Engineer: The target is (R)-2-hydroxyglutarate dehydrogenase (hgdH) from Acidaminococcus fermentans: MKVLCYGVRDVELPIFEACNKEFGYDIKCVPDYLNTKETAEMAAGFDAVILRGNCFANKQNLDIYKKLGVKYILTRTAGTDHIDKEYAKELGFPMAFVPRYSPNAIAELAVTQAMMLLRHTAYTTSRTAKKNFKVDAFMFSKEVRNCTVGVVGLGRIGRVAAQIFHGMGATVIGEDVFEIKGIEDYCTQVSLDEVLEKSDIITIHAPYIKENGAVVTRDFLKKMKDGAILVNCARGQLVDTEAVIEAVESGKLGGYGCDVLDGEASVFGKDLEGQKLENPLFEKLVDLYPRVLITPHLGSYTDEAVKNMVEVSYQNLKDLAETGDCPNKIK

The starting nanobody, numbered sequentially along its chain, is: QLQLVESGGGLVQPGGSLRLSCAASGFTFSSYAMAWVRQPHGKGLEYIATISYSGSTTYYSDSVKGRFTISRDNAKNTLYLQMNSLKPEDTAMYYCARTIYEYDSGKTYDYKGQGTQVTVSS

Co-folded model of the target and the binder:
């Protein structure tokens, strides 16, 4: 079985190789993403591909894969919106994804951004990097044990975030559209209005449901406590970017942290130093540093997350090849 | 066995009102988000509204926002849809649906009832 793996960074190569010892695939890892005709044609002579979120399995690229004799489409992502699933099914491609790889990786990054904003460490360390050790009033902080932390979305990732903040001594409240059982030791489930009213820190871990639109709207922000911190490491579409910019500029938000942006493909993964960003909202967000912290979709860029993504992808391929089905088949 | 039974549909003039009900049984109703969806004749399912397990959070499609109100009574295991200012475009079979969030599949409902017909015409 010959497998082409897209979007593999040098630090990930040993993980791909180590995980393959139990499977024995003939793997080729490339740094390129599936985004052009040329990168689709790289799959010539391969039986299977493993994609990432910045790979676009659109109609053009799927047609090329069909002509080349590619048989299996795997993605080492929880999101599958980058695949034209209907067209891939029409062409007869079995597909599989990785629904769960490390809720801890995502939750930890959200906690990290929240704590950096609460304790002003980006501001302070950027100054000490320039040999300025003076203490000013902006560095004065509330301890997290004196904060209420609101978790919006109490799925696997949100529950881990709630557990971490609880372990740090915060009062943790959370909202979900479902009743979530078994969380009483570390989180009180409340209404969204109560999360907005009471929270000093809000972290977003909800899925994006297109029919519902953004969760963080101007009305959401208006209902938050003055000076509260907001973090989004879930999906960029959950947040009205313009509304957040306005809220930071006015001081309604004390800080905003994110690992995702609606339209992030225009900037993430690229070196744009010294250039004006095409999206003026992203230009404004960058200019608001250190009150705005942006990480470029790093939530799954950890040892445990990559290991799980790769192992599950290899297992999905084995299951599809041996039985025609797998637990993680894209339906 | 899980059942969702819709009622309250009928014929109504434009500008009129109807209240739909959905009786739920066979599961712990108070633990689930619930939705209304509709199907105009010869067309696919259209999302209308969602309500959280407690009733504290609601979402509406743009086509019904301001005119329709979703609510629930967990003591009676009943979901409601109050439809005001009805338009001919609201003519459809209306379904009560139990909401699930399948991870990244786009599918949000695992069960819907048999439906109740709403017809808006002069």
């Amino acid at each position: 079985m010959k497998v082409l793996c897209y979007g593999v960074r040098d630090v990930e190569l040993p993980i791909f190789e180590a995980c393959n010892k139990e499977f024995g695939y003939d793997i080729k890892c490339v740094p390129d993403y599936l985004n052009t005709k040329e990168t689709a044609e790289m799959a010539a002579g391969f039986d299977a591909v493993i994609l990432r979120g910045n790979c676009f399995a659109n109609k053009q690229n799927l047609d090329i894969y069909k002509k080349l004799g590619v048989k299996y489409i795997l993605t080492r992502t929880a999101g599958t919106d980058h695949i034209d699933k209907e067209y891939a099914k029409e062409l007869g491609f079995p597909m599989a994804f990785v629904p769960r790889y490390s809720p801890n990786a995502i939750a930890e990054l959200a906690v990290t951004q929240a704590m950096m904003l609460l304790r002003h460490t980006a501001y302070t360390t950027s100054r000490t990097a320039k040999k300025n050790f003076k203490v000013d009033a902006f560095m004065f902080s509330k301890e997290v044990r004196n904060c209420t932390v609101g978790v919006v979305g109490l799925g696997r990732i949100g529950r881990v975030a709630a557990q971490i903040f609880h372990g740090m001594g915060a009062t943790v409240i959370g909202e979900d559209v479902f009743e979530i059982k078994g969380i009483e030791d570390y989180c009180t489930q409340v209404s969204l209005d109560e999360v907005l009213e009471k929270s000093d820190i809000i972290t977003i871990h909800a899925p994006y449901i297109k029919e519902n639109g953004a969760v963080v709207t101007r009305d959401f922000l208006k209902k938050m406590k003055d000076g509260a911190i907001l973090v989004n490491c879930a999906r960029g579409q959950l947040v009205d970017t313009e509304a957040v910019i306005e809220a930071v500029e006015s001081g309604k938000l004390g800080g905003y942290g994110c690992d995702v942006l609606d339209g992030e493909a225009s900037v993430f993964g690229k070196d744009l130093e010294g250039q004006k960003l095409e999206n003026p909202l992203f230009e404004k967000l960058v200019d608001l540093y250190p009150r705005v912290l942006i990480t470029p979709h790093l939530g799954s860029y950890t040892d445990e997350a990559v290991k799980n993504m790769v192992e599950v992808s290899y297992q999905n391929l084995k299951d599809l090849a041996e039985t025609g089905d797998c637990p993680n088949k894209i339906k | 066995q899980l059942q969702l039974v819709e009622s309250g549909g009928g014929l109504v003039q434009p500008g009129g009102s109807l209240r739909l009900s959905c009786a739920a049984s066979g599961f712990t109703f108070s633990s689930y988000a619930m939705a209304w969806v509709r199907q105009p004749h010869g067309k696919g399912l259209e999302y209308i509204a969602t309500i959280s397990y407690s009733g504290s959070t609601t979402y509406y499609s743009d086509s019904v926002k301001g005119r329709f109100t979703i609510s629930r009574d967990n003591a009676k295991n009943t979901l409601y849809l109050q439809m005001n200012s009805l338009k001919p475009e609201d003519t459809a079979m209306y379904y009560c649906a139990r909401t699930i969030y399948e991870y990244d599949s786009g599918k949000t409902y695992d069960y819907k009832g048999q439906g109740t017909q709403v017809t808006v015409s002069s």

Analyst: All structures and outcomes here are computed predictions, with no experimental check behind them.

Engineer: Judge the Y103L variant: does binding to the target drop?

Analyst: No, predicted binding holds about steady. Binder Y103 only grazes target A78 and F97, whereas leucine rests against target P207. Binder D104 meets target P99, and hydrogen bonding to target N212 passes from binder Y47 to T50 and Y101. These exchanges bring no clear benefit, so the starting sequence remains the working design.

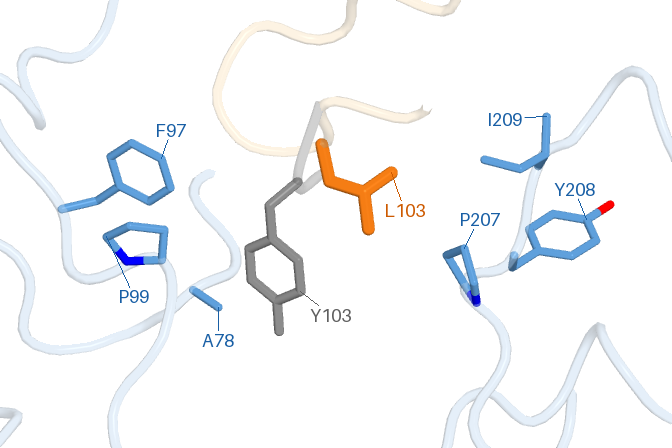
Y103L, with the old side chain gray, the new one orange and target residues blue, including A78, F97 and P207. Here and below, any dashes link polar atoms that lie close in one sampled model; the text follows the consensus of the predictions, so the two can differ.

Engineer: Would Y101E/E102Y/D104E be a gain or a loss for binding?

Analyst: A large predicted loss. Binder Y101 lies against target F178 and P207, E102 has no stable partner, and D104 skims target A78, G79 and T80. The variant cannot be placed reliably, so its contacts offer no explanation and no single edit takes the blame. All three are dropped.

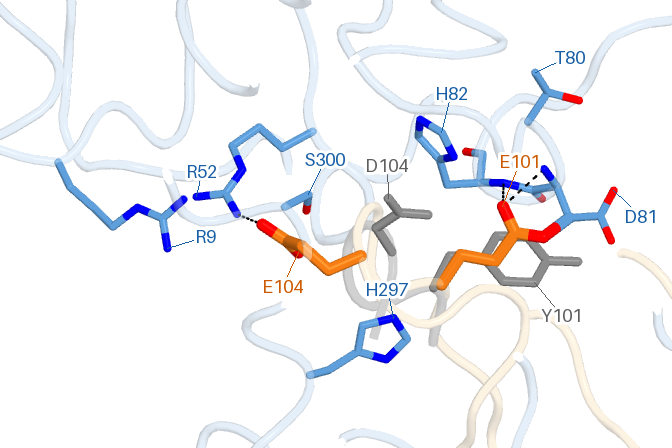
Y101E and D104E, with the old binder overlaid on the new pose, near target R52, T80 and H297.

Engineer: What would you expect if Y103D were applied to the binder?

Analyst: Expect much weaker binding, likely. The tyrosine makes only glancing contact with target A78 and F97, yet with aspartate there is no trustworthy pose. Those light contacts don't explain so large a fall, and the working design stays as it is.

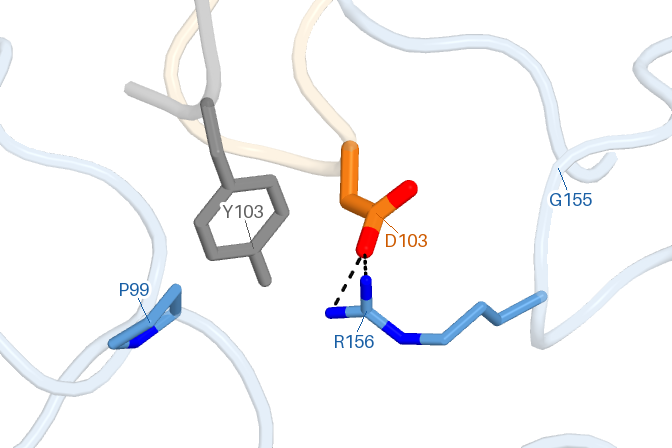
Y103D, with the old binder overlaid on the new pose, near target P99, G155 and R156.

Engineer: Is Y101R/Y103D/K107Y deleterious to binding?

Analyst: No, it is predicted to be highly advantageous, and it becomes the working design. Binder R101 keeps the tyrosine's contact with target F178, gives up P207 and adds a salt bridge to D176. Arginine suits this spot because its long stem can lie along a ring while its tip pairs with an acid. Binder K107 has no lasting contact, but Y107 settles against target loop residues V177, F178, P207 and I209. Binder D103 merely brushes target P99 and R156. The credit can't be divided, but an edit that hurts alone can evidently be carried in another context.

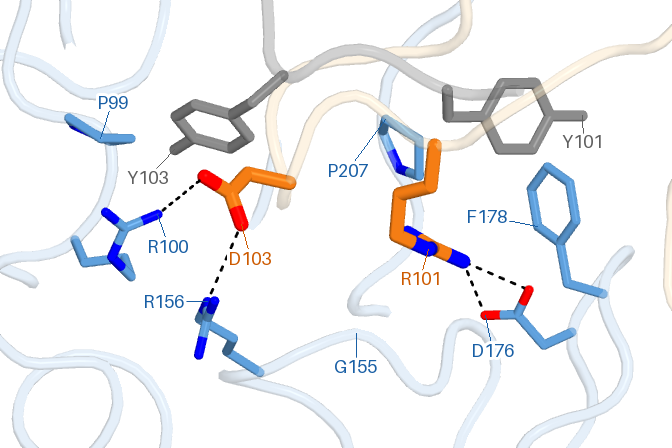
Y101R and Y103D, with target P99, R156, D176, F178 and P207.

Engineer: Identify the impact of S31N/Y32W/S52L/S56T/Y107L on binding strength.

Analyst: Predicted binding strength decreases sharply. In the working design, binder S31 hydrogen-bonds to target E179, binder S52 sits against target V177, and binder Y107 covers the hydrophobic patch. Binder Y32 and S56 lightly touch target F178 and S191, respectively. Larger side chains might crowd this area, but without a dependable pose that is a guess. None of the edits is kept.

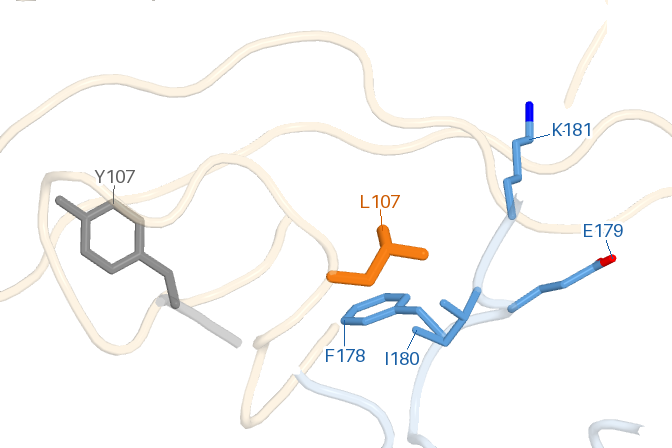
Y107L, with the old binder overlaid on the new pose, near target F178, E179, I180 and K181.

Engineer: Is S52L/Y53K/T57N/T99L/D103Y worth synthesizing if my goal is tighter binding?

Analyst: No, it is predicted to bind far worse, and is set aside. Binder Y53 makes a backbone hydrogen bond with target V177 and nestles against V177, F178, E179 and Q189. Binder S52 and T99 contact the same loop, while T57 and D103 hardly reach the target. Disturbing three loop contacts together may be the cause, though no reliable pose emerges to confirm it.

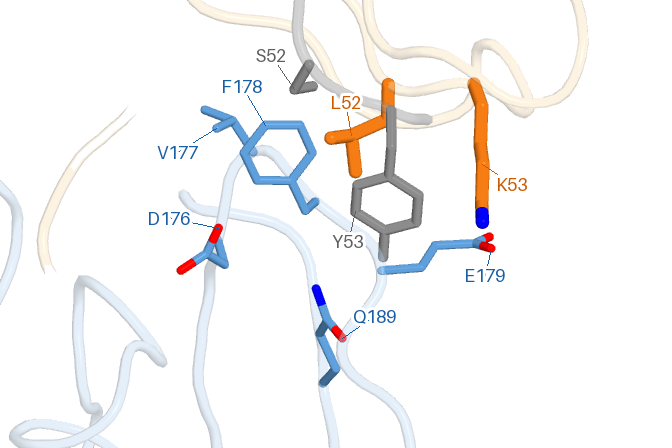
Y53K and S52L, with target V177, F178, E179 and Q189.

Engineer: Judge T57R/Y59W/R101T/E102Y/D104E: does binding drop?

Analyst: No, modelled binding climbs, making this the working design. Where binder T57 only grazes target E175 and L192, R57 presses against both and forms a salt bridge with E175, a strand residue. The broader ring of binder W59 keeps target N212 and adds V177. Binder position 104 leaves target R156 and I157 for a salt bridge with R235, while binder position 102 still lacks a partner.

The pose shifts, and some contacts go. Binder T101 loses the bridge to target D176 and most of the contact with F178. Binder A33, Y47 and Y107 lose their links to target V177, N212 and P207, respectively. The gains presumably outweigh these losses, but no edit is isolated.

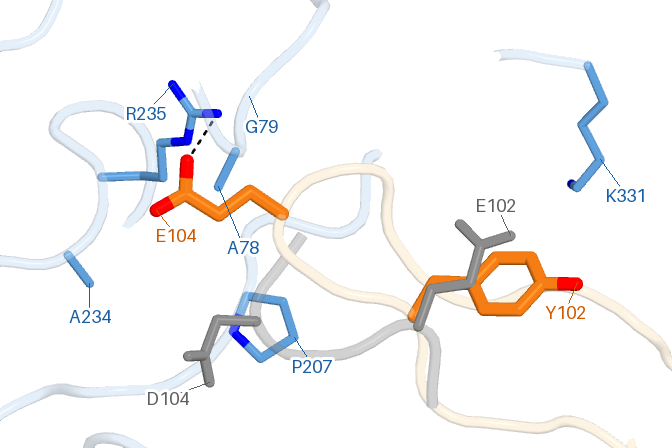
D104E and E102Y, with the old binder overlaid on the new pose, near target A78, P207 and R235.

Engineer: Would T99S be a gain or a loss?

Analyst: Neither one, by the prediction. Serine lies against target F178 just as threonine does, suggesting that the methyl group is dispensable. Binder E104 also picks up target P207. The working design keeps T99.

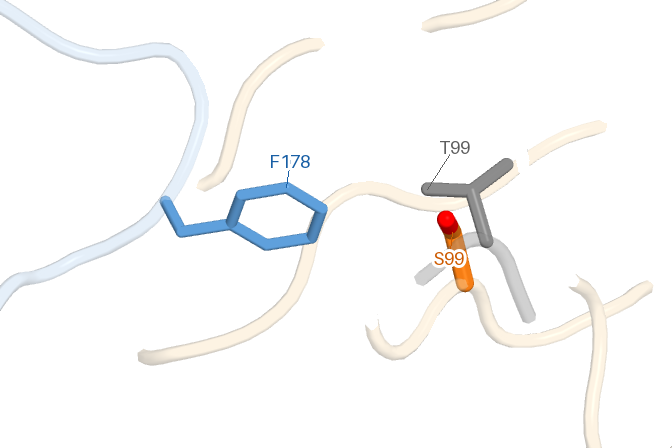
T99S, with target F178.

Engineer: What would you expect from Y102V/T108R?

Analyst: Expect roughly unchanged binding. Neither original residue has a stable contact; afterwards V102 just reaches target F97 and R108 stays free. Binder D103 gains salt bridges to target R100 and R156, binder E104 trades target R235 for the R156 backbone, and binder R57 loses target L192. New salt bridges need not mean a net gain, and the edits are not kept.

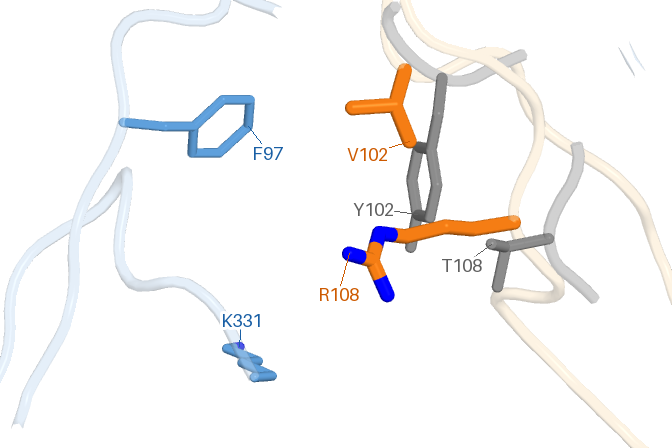
Y102V and T108R, with target F97 and K331.

Engineer: Is R98K/T101E/Y102W deleterious?

Analyst: No, it is predicted to be about neutral. Binder position 101 swaps a faint touch on target F178 for a salt bridge with target R100. Binder W102 leans on target F178 where the tyrosine has no partner, and binder position 98 stays unengaged. Binder S31, Y32 and A33 add loop contacts, but E104 loses target R235. The changes may offset each other, and the working design stands.

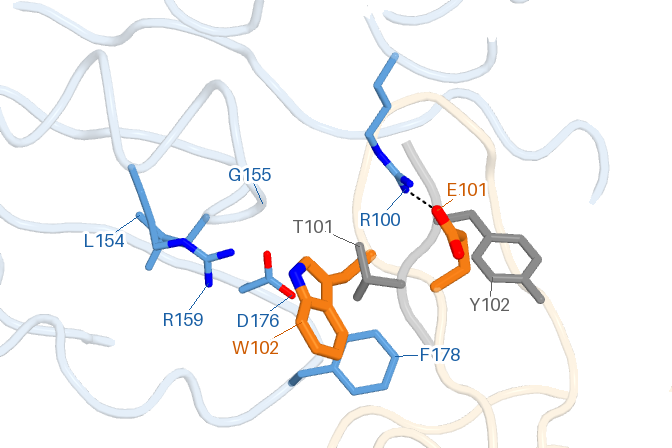
Y102W and T101E, with the old binder overlaid on the new pose, near target R100, D176 and F178.

Engineer: Identify the impact of T101R/T108R on binding strength.

Analyst: Computed binding strength increases, and both edits enter the working design. Where T101 only skims target F178, R101 lies against it and restores the salt bridge to target D176. As the pose shifts, binder A33 regains target V177 and binder Y107 regains target P207, while binder E104 releases target R235. Binder position 108 has no stable contact before or after, so R101 is the likelier contributor, though that is an inference.

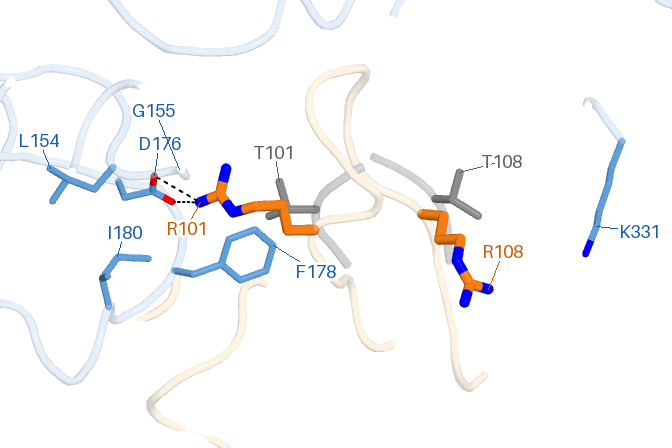
T101R and T108R, with target D176, F178 and K331.

Engineer: Is R57L/W59S worth synthesizing for tighter binding?

Analyst: No, its predicted binding is far weaker. Leucine keeps target L192 but loses the packing and salt bridge with E175. Serine holds target N212 and adds a hydrogen bond to it, but no longer reaches V177. Binder R101 also slips off target F178, and new contacts from binder residues 102 to 104 don't compensate. The charge, the large ring or both probably matter, so R57 and W59 stay.

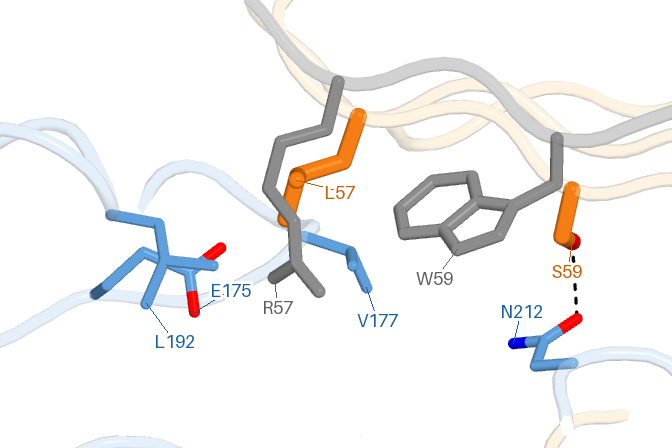
R57L and W59S, with target E175, V177, L192 and N212.

Engineer: Judge Y107A: does binding drop?

Analyst: No, it holds about steady in the prediction. Alanine gives up the tyrosine's contacts with target V177, F178, P207 and I209. However, the pose shifts and binder Y102 takes over target P207 and I209. Binder Y32 meets target F178 as binder T99 and R101 leave it. Other aromatic residues seem able to cover for the missing ring. The working design retains Y107.

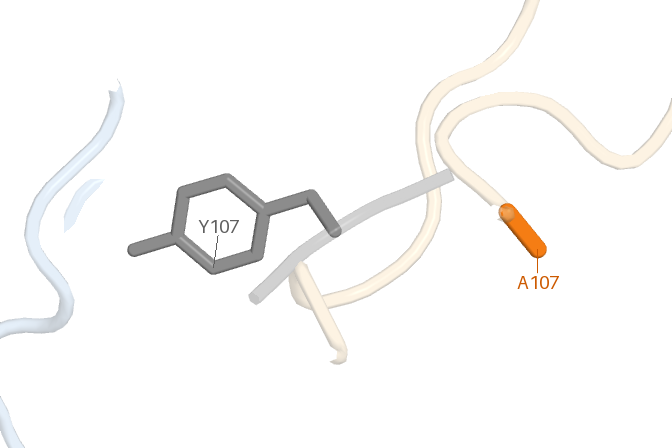
Y107A, with the old binder overlaid on the new pose.

Engineer: Would Y102F/R108T be a gain or a loss?

Analyst: Neither, as modelled, so the edits are not adopted. Neither position has a lasting target contact before or after. Removing R108 at little apparent cost supports the inference that R101 drives the gain from T101R/T108R.

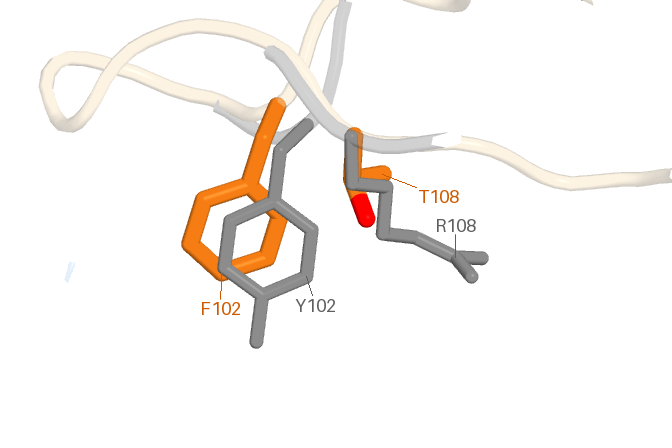
Close-up of Y102F and R108T.

Engineer: Which design is best overall?

Analyst: The one carrying T57R/Y59W/Y101R/E102Y/Y103D/D104E/K107Y/T108R, which has a confidently modelled interface and far better predicted binding than the start: QLQLVESGGGLVQPGGSLRLSCAASGFTFSSYAMAWVRQPHGKGLEYIATISYSGSRTWYSDSVKGRFTISRDNAKNTLYLQMNSLKPEDTAMYYCARTIRYDESGYRYDYKGQGTQVTVSS

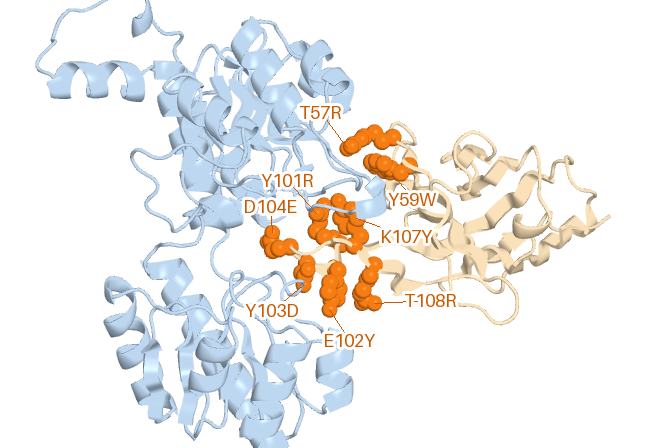
The final complex, with the target pale blue, the binder pale orange and side chains that differ from the start as orange spheres.

Engineer: What does this target want from a binder?

Analyst: The predictions favor a grip on target E175 to E179, with positive charges facing E175 and D176 and close packing around V177 and F178. Arginines at binder positions 57 and 101 supply the salt bridges. Aromatic Y53, W59 and Y107 provide packing alongside small A33, S52 and T99, while binder S31 and Y53 hydrogen-bond to the target's backbone.

Binder positions 102 and 108 look permissive, 99 accepts serine, and the ring at 107 can go in a variant where Y102 covers target P207 and I209. The predictions argue against removing R57 and W59 together, and against the combined edits that put bulkier residues at 52 and other positions facing the loop. Acidic edits at binder positions 101 to 104 depend on context, so judge them together with their neighbors.